Nanobody design against a phage tail assembly chaperone

The nanobody covered a largely helical surface of the target, where exposed leucine, alanine and isoleucine side chains lay among acidic residues, with a short strand alongside. The target was the phage tail assembly chaperone protein (E, or 41 or 14) from Pseudomonadota, and the sequence used may be one domain of it. Every structure and binding outcome described here was predicted by computation, not measured.

Target sequence: MADEAETTSNPKIRTVPLDTPIIRGETKIESIQLRKPGGGELRGISLVQLGQLQADALHTLIPRISIPPLTKPEAMALEADDLLACGIEIGDFLLQNRRRTAAPEQ

Starting nanobody: QVQLQESGGGLVQAGGSLRLSCAASGSFFRIIAMGWYRQAPGKQRELVAAITNYGVTIYANSVKGRFTISRDNAANTVYLQMNSLKPEDTAVYYCNVYDRVTDDYLEQYWGQGTQVTVSS

Predicted complex (target, then binder):
Amino acid sequence: MADEAETTSNPKIRTVPLDTPIIRGETKIESIQLRKPGGGELRGISLVQLGQLQADALHTLIPRISIPPLTKPEAMALEADDLLACGIEIGDFLLQNRRRTAAPEQ
Amino acid sequence: QVQLQESGGGLVQAGGSLRLSCAASGSFFRIIAMGWYRQAPGKQRELVAAITNYGVTIYANSVKGRFTISRDNAANTVYLQMNSLKPEDTAVYYCNVYDRVTDDYLEQYWGQGTQVTVSS
Repeated sequence: MADEAETTSNPKIRTVPLDTPIIRGETKIESIQLRKPGGGELRGISLVQLGQLQADALHTLIPRISIPPLTKPEAMALEADDLLACGIEIGDFLLQNRRRTAAPEQ
Repeated sequence: QVQLQESGGGLVQAGGSLRLSCAASGSFFRIIAMGWYRQAPGKQRELVAAITNYGVTIYANSVKGRFTISRDNAANTVYLQMNSLKPEDTAVYYCNVYDRVTDDYLEQYWGQGTQVTVSS
């Protein structure tokens, strides 16, 4: 293995299979993808609340980064197990940011 | 691959206490989070409490102050201490775990459920 302990990964998209699909008329969304949020997408959201998996923070962020884009009501309607899955993936994105932005030698 | 063994359910009078346990065994990589959900007849399944492997806890508003979630990471076991039980807490309680299989893949596993019945 090369010494790229910090991953050499490209920007990541995480797929979250939904235990409870989202219904849009005749369309059934059985999974969503979450993009790594940029700084603008985090505006107005407490990173502490995101790391603590607080529903208000997750409901605010998910519409901004989901594919397909969920509406705020759809994000708020996610079943709790699916919301937690999203929160875990969002937390991983934030951890990746810290790994890349941490002082390289500090 | 991951097997969940729930225990501790039963019949209890209102005001009483129960302690649920759920042990994860089998083949898993890294269990990030464990939790308890419940479903009463005719109702949707709801989160009761969850805990991550780094100590973040989440509680439903209806159980805050009465229920306490904890985990034993060495035993891969999650516990739910349920105090001051009410008839409205009557439900089947399900254990759920999130296993980080790869950096990009998180797998959920569910237990078979244990009945909690709170009599008035």

In the starting model, the binder's I32, Y98 and L106 gathered around the target's I88, while its framework residues Y37 and W110 rested on target D81. Binder R100 formed salt bridges with target E89 and D92, and binder R45 formed one with target D19.

Trial 1 made Y54S in CDR2, where the tyrosine had no consistent contact with the target. The mutation was expected to reduce affinity greatly, and the nanobody could no longer be placed reliably. The starting contacts did not explain this sensitivity.

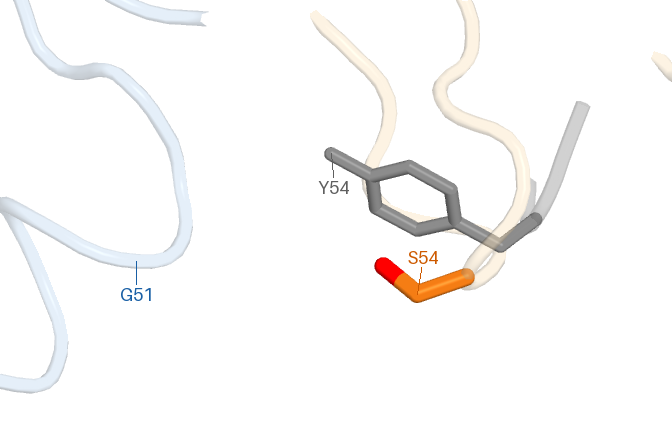
Y54S near target G51, with the old side chain in gray, the new one in orange and the target in blue. Each close-up shows one of several predicted models, with close polar atoms joined by dashes; only those that persist from model to model count as bonds in the text.

Trial 2 tested I58W, replacing a CDR2 isoleucine that lay against the target's L53. This was expected to reduce affinity. The tryptophan met target A80 instead, the nanobody shifted, and binder Y98 lost its hydrogen bond to the backbone of target D81. The large ring probably could not fit without displacing the rest of the interface.

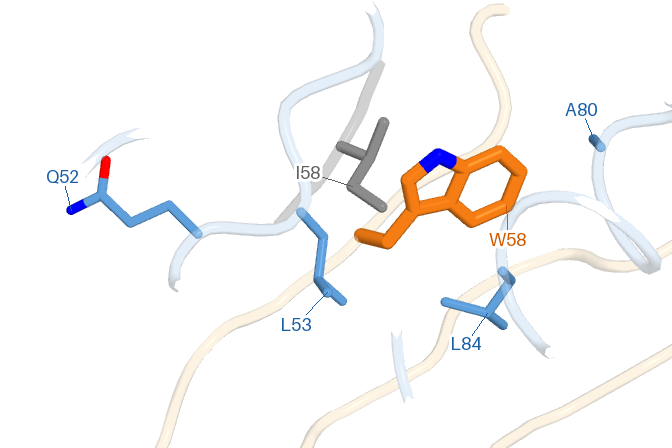
I58W with target Q52, L53, A80 and L84.

In trial 3, L106Y changed a CDR3 leucine that touched the target's I88. A reduction in affinity was expected. The tyrosine still reached that residue, but the binder moved and its Y37 came away from target A80 and D81. A rigid aromatic ring seemed to suit this spot less well than leucine.

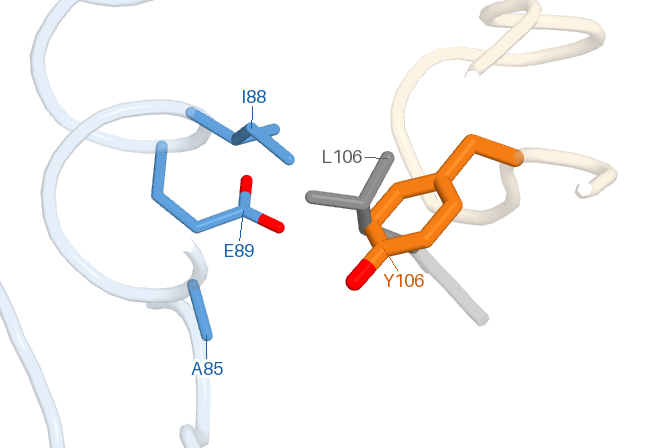
L106Y beside target A85, I88 and E89.

Trial 4 combined T52I in CDR2 with R100Y and Q108L in CDR3. T52 had grazed target L53, and Q108 had grazed target D81, D82 and A85. R100 had held its two salt bridges close to the like charge of target R14. The set was expected to reduce affinity sharply. I52 settled against target L53, L108 against target D81, and Y100 hydrogen-bonded to target R14 and E89. Losing the salt bridges and placing leucine by acidic residues were plausible costs, though neither was isolated.

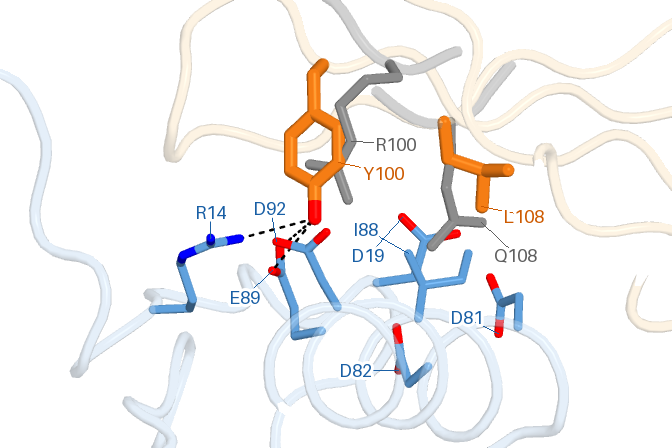
R100Y and Q108L with target R14, D81, D82, E89 and D92.

Trial 5 brought together T52R, V56T and L106Y. In CDR2, T52 had brushed the target's L53 and V56 had covered its Q52 and L53, while L106 in CDR3 had met its I88. Affinity was expected to fall steeply, and no dependable binding arrangement emerged. Added charge and polarity near the target's leucine may have compounded the penalty already seen for L106Y.

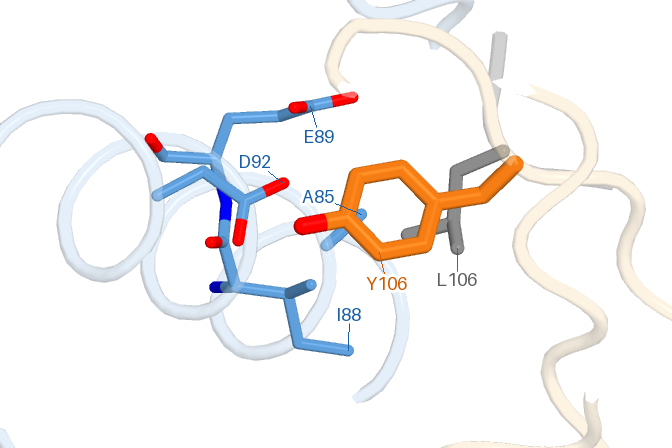
L106Y overlaid on the earlier design's pose, with target A85, I88, E89 and D92.

Trial 6 introduced A33T in CDR1 along with I58L and L106R. A33 had made marginal contact with target I88, L106 had leaned on the same residue, and I58 had touched target L53. Together they were expected to reduce affinity greatly. The complex was too uncertain to show new contacts. Arginine may have been a poor partner for the nonpolar isoleucine, but the other mutations could also have contributed.

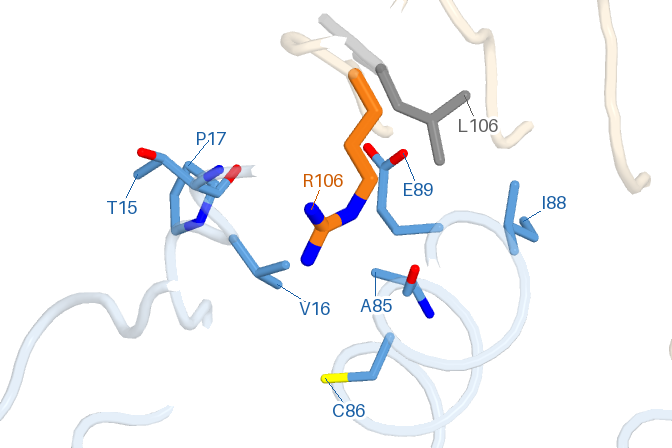
L106R overlaid on the earlier design's pose, with target T15, P17, A85, I88 and E89.

Trial 7 made I32Q in CDR1 and Y98R and D103P in CDR3. I32 had touched target I88, and D103 had made a backbone hydrogen bond with target R14. Y98 had spanned target L84, A85 and I88 while bonding to the D81 backbone. The combination was expected to reduce affinity. In a shifted pose, Q32 still met target I88, but R98 and P103 only skimmed their former partners. Loss of the tyrosine's cover over the helix was one likely cause.

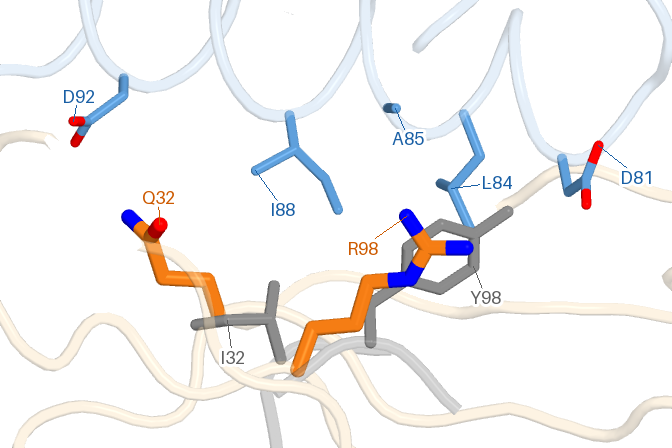
Y98R and I32Q with target D81, L84, A85, I88 and D92.

Trial 8 tried L106S, putting a small polar residue where leucine had contacted target I88. A large reduction in affinity was expected. Serine formed a hydrogen bond with target E89, while binder Y98 lost its bond to the target's D81 backbone. The new polar contact apparently could not make up for the lost hydrophobic packing.

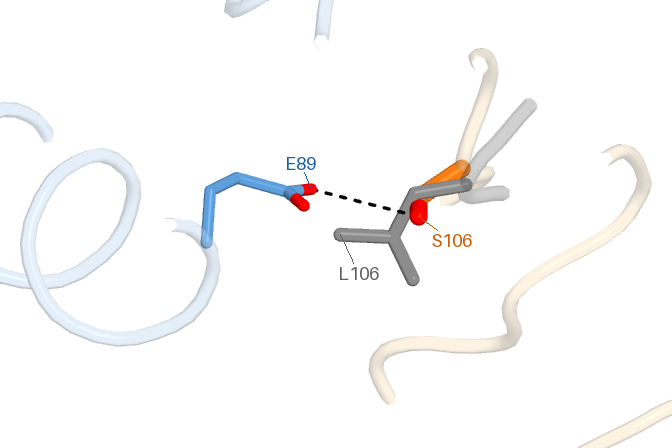
L106S and target E89, with the old binder overlaid on the new pose.

Trial 9 joined Y54S, R100L and L106Y. Y54 had lacked a steady partner, R100 had paired with target E89 and D92, and L106 had rested on target I88. These mutations were expected to reduce affinity severely, and the binder's position became uncertain. Two of them had already been unfavorable alone, so the cost of removing the arginine could not be separated out.

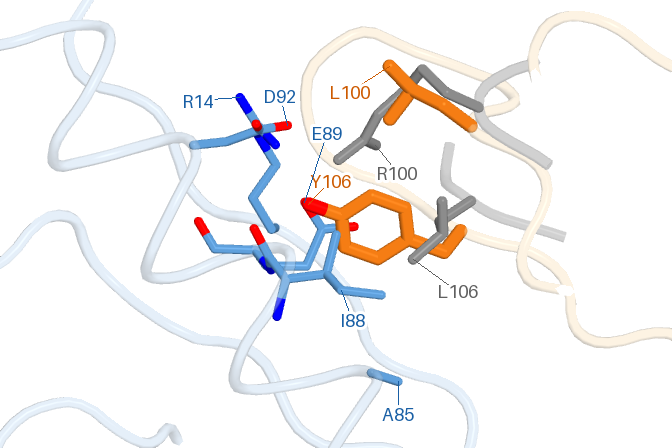
L106Y and R100L overlaid on the earlier design's pose, with target R14, I88, E89 and D92.

In trial 10, I58V trimmed one carbon from the CDR2 side chain facing target L53. It was expected to enhance affinity, and the variant became the best design so far. Valine kept the same contact. Its smaller, still branched shape may have let the loop sit more comfortably, consistent with the poor result for bulky tryptophan.

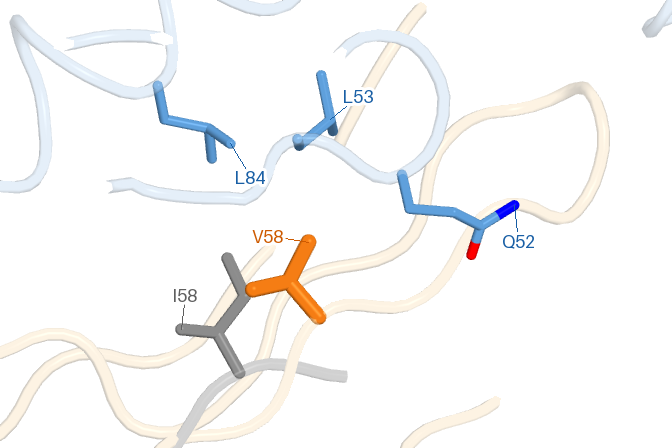
I58V with target Q52, L53 and L84.

Trial 11 added Y98R to the I58V design, replacing the ring that covered target L84, A85 and I88 and bonded to the D81 backbone. The expected effect was a large reduction in affinity. Arginine reached target A85 and I88 but lost the hydrogen bond. The binder also moved, breaking contacts between its D104 and target T15 and between its Y105 and target P17. The tyrosine probably helped hold CDR3 in position.

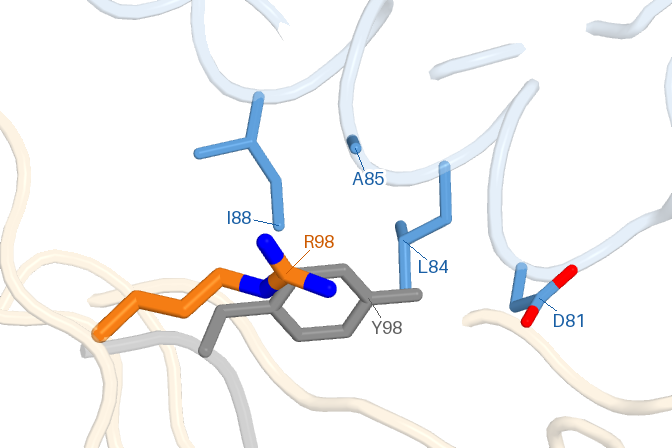
Y98R with target D81, L84, A85 and I88.

Trial 12 tested Y54E, at a CDR2 position that still had no stable target contact. This was expected to reduce affinity greatly, and it left no trustworthy model of the complex. Repulsion from the acidic surface was possible, but neutral serine had also fared badly, which pointed toward loss of the tyrosine itself.

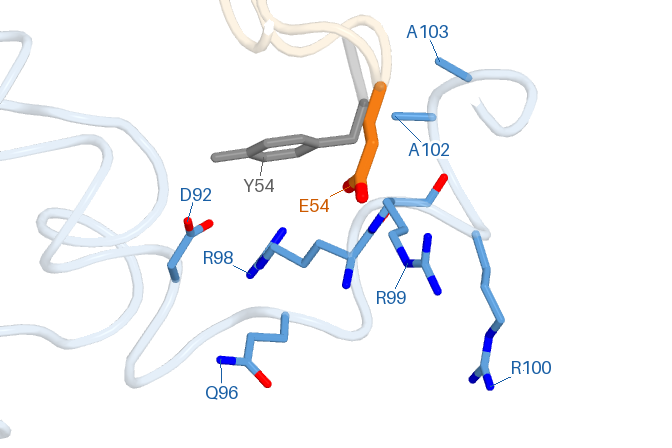
Y54E overlaid on the earlier design's pose, with target residues including D92, Q96 and R99.

Trial 13 combined R30S in CDR1 with D104T and E107V in CDR3. Neither R30 nor E107 had engaged the target consistently, while D104 had shared a backbone-to-backbone hydrogen bond with target T15. Enhanced affinity was expected, and all three joined I58V in the best design so far. T104 kept the bond, although binder D103 lost its own to target R14. Binder Y54 now bonded to the backbone of target I88, and binder I32 and L47 gained contacts with target D92 and L84, respectively. The benefit may have come from better seating of the loops, but no single mutation could be credited.

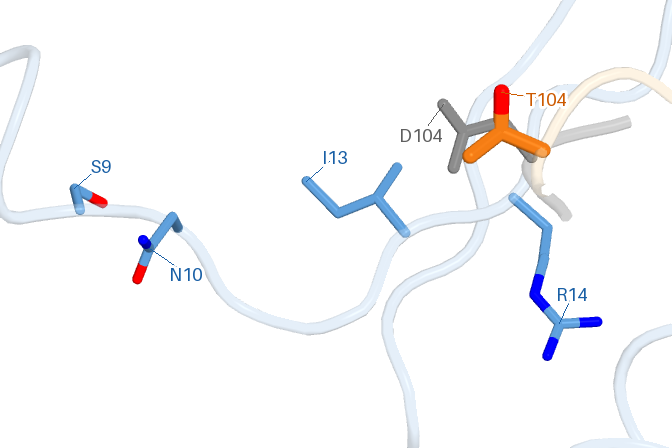
D104T with target S9, N10, I13 and R14.

Trial 14 made Y54R. By then the tyrosine lay across target G91, D92 and L95 and hydrogen-bonded to the backbones of target I88 and D92. The mutation was expected to reduce affinity. Arginine formed a salt bridge with target D92 and still touched L95, but both backbone bonds disappeared. Charge pairing seemed to be worth less here than a flat ring carrying a hydroxyl group.

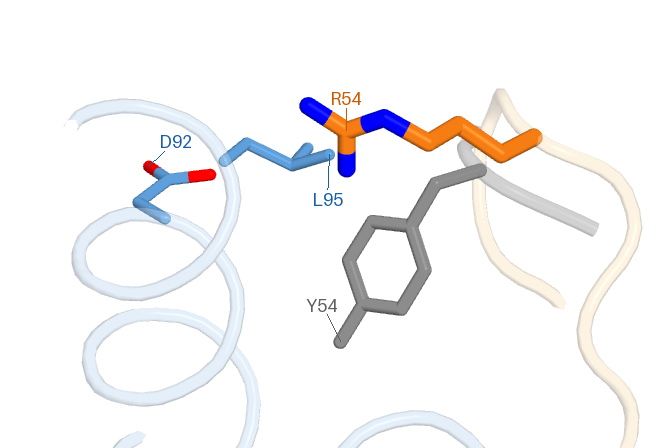
Y54R with target D92 and L95, the old binder overlaid on the new pose.

Trial 15 introduced I32M in CDR1 with V101I and D103P in CDR3. I32 had contacted target I88 and D92, V101 had no regular partner, and D103 only brushed target R14. The trio was expected to enhance affinity and was carried into the best design so far. M32 touched the same residues more lightly, I101 still had no steady contact, and P103 remained marginal. The contacts did not explain the gain. Proline might have stiffened CDR3 usefully, but it was never tested alone and had also been part of the unfavorable trial 7.

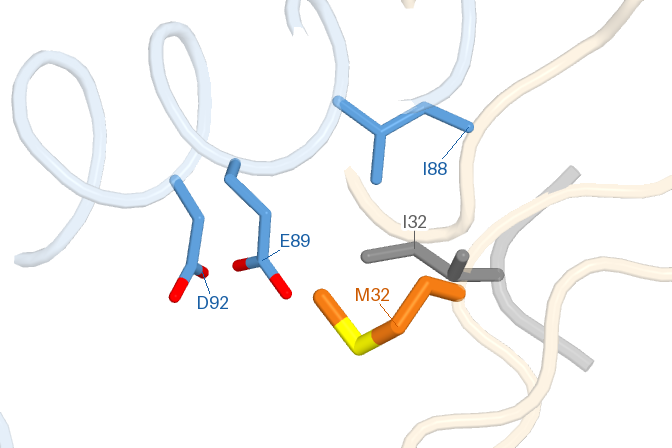
I32M with target I88, E89 and D92.

In trial 16, G55Q gave a side chain to a CDR2 glycine with no lasting target contact. Affinity was expected to stay about the same, and the mutation was not kept. Glutamine found no steady partner either, suggesting that the position had room for it but little to offer.

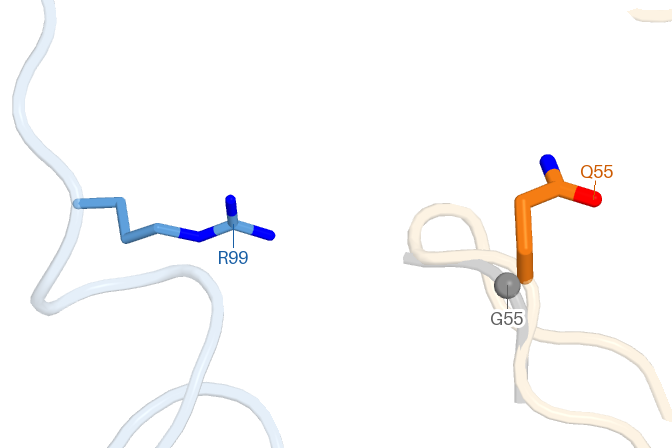
G55Q near target R99.

Trial 17 combined Y54L, T104I and L106F. Y54 had bonded to the target's I88 backbone and covered its G91, D92 and L95. T104 and L106 had both made backbone hydrogen bonds with target T15; T104 also bonded to the backbone of target T8, and L106 lay against target A85, I88 and E89. The mutations were expected to reduce affinity substantially. L54 retained only target L95, I104 only the T15 bond, and F106 only A85. Removing two hydroxyl groups and enlarging the leucine could each have contributed.

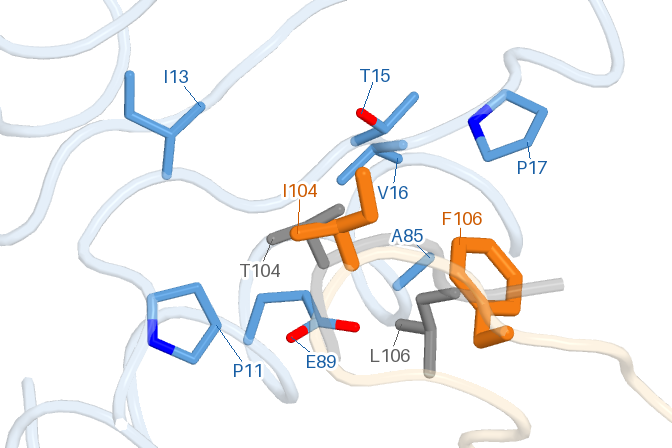
L106F and T104I with target P11, I13, T15, P17, A85 and E89.

Trial 18 tested Y98R in the best design so far, where the tyrosine still bonded to the target's D81 backbone and covered its L84, A85 and I88. The change was expected to reduce affinity. This time arginine preserved the hydrogen bond, but of the three nonpolar residues it contacted only A85. The bond alone therefore seemed insufficient without the ring's broad packing.

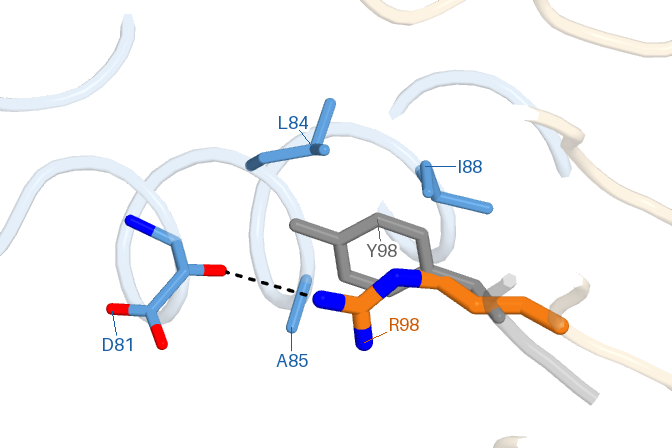
Y98R beside target D81, L84, A85 and I88.

The best design overall came from trial 15 and carried R30S, I32M, I58V, V101I, D103P, D104T and E107V. Together these mutations were expected to enhance affinity greatly over the starting nanobody, and the interface was predicted with confidence.

Final nanobody: QVQLQESGGGLVQAGGSLRLSCAASGSFFSIMAMGWYRQAPGKQRELVAAITNYGVTVYANSVKGRFTISRDNAANTVYLQMNSLKPEDTAVYYCNVYDRITPTYLVQYWGQGTQVTVSS

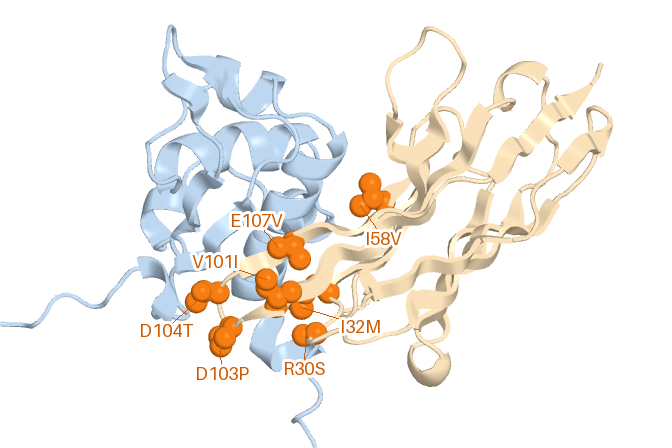
The final complex, with the target in pale blue, the binder in pale orange and the side chains that differ from the start as orange spheres.

The predictions favored a binder that covered the target's helix from D81 to L95 with two tyrosines and a leucine. Binder Y98 and Y54 each combined ring packing with a hydrogen bond to the target backbone. Binder L106 fitted against target A85, I88 and E89 and, with T104, paired with the backbone of target T15. Small branched side chains at binder positions 56 and 58 suited target L53, with valine preferred to isoleucine at 58. Binder R100 complemented target E89 and D92, although it was only ever replaced alongside other mutations. Framework residues Y37, R45 and W110 surrounded target D81 and were never varied.

The predictions argued against replacing either tyrosine, even with an arginine that offered a salt bridge or kept a hydrogen bond. They also disfavored tryptophan at binder position 58 and aromatic or small polar residues at 106. The favored designs kept Y54, Y98, R100 and L106 intact and changed the loop residues around them.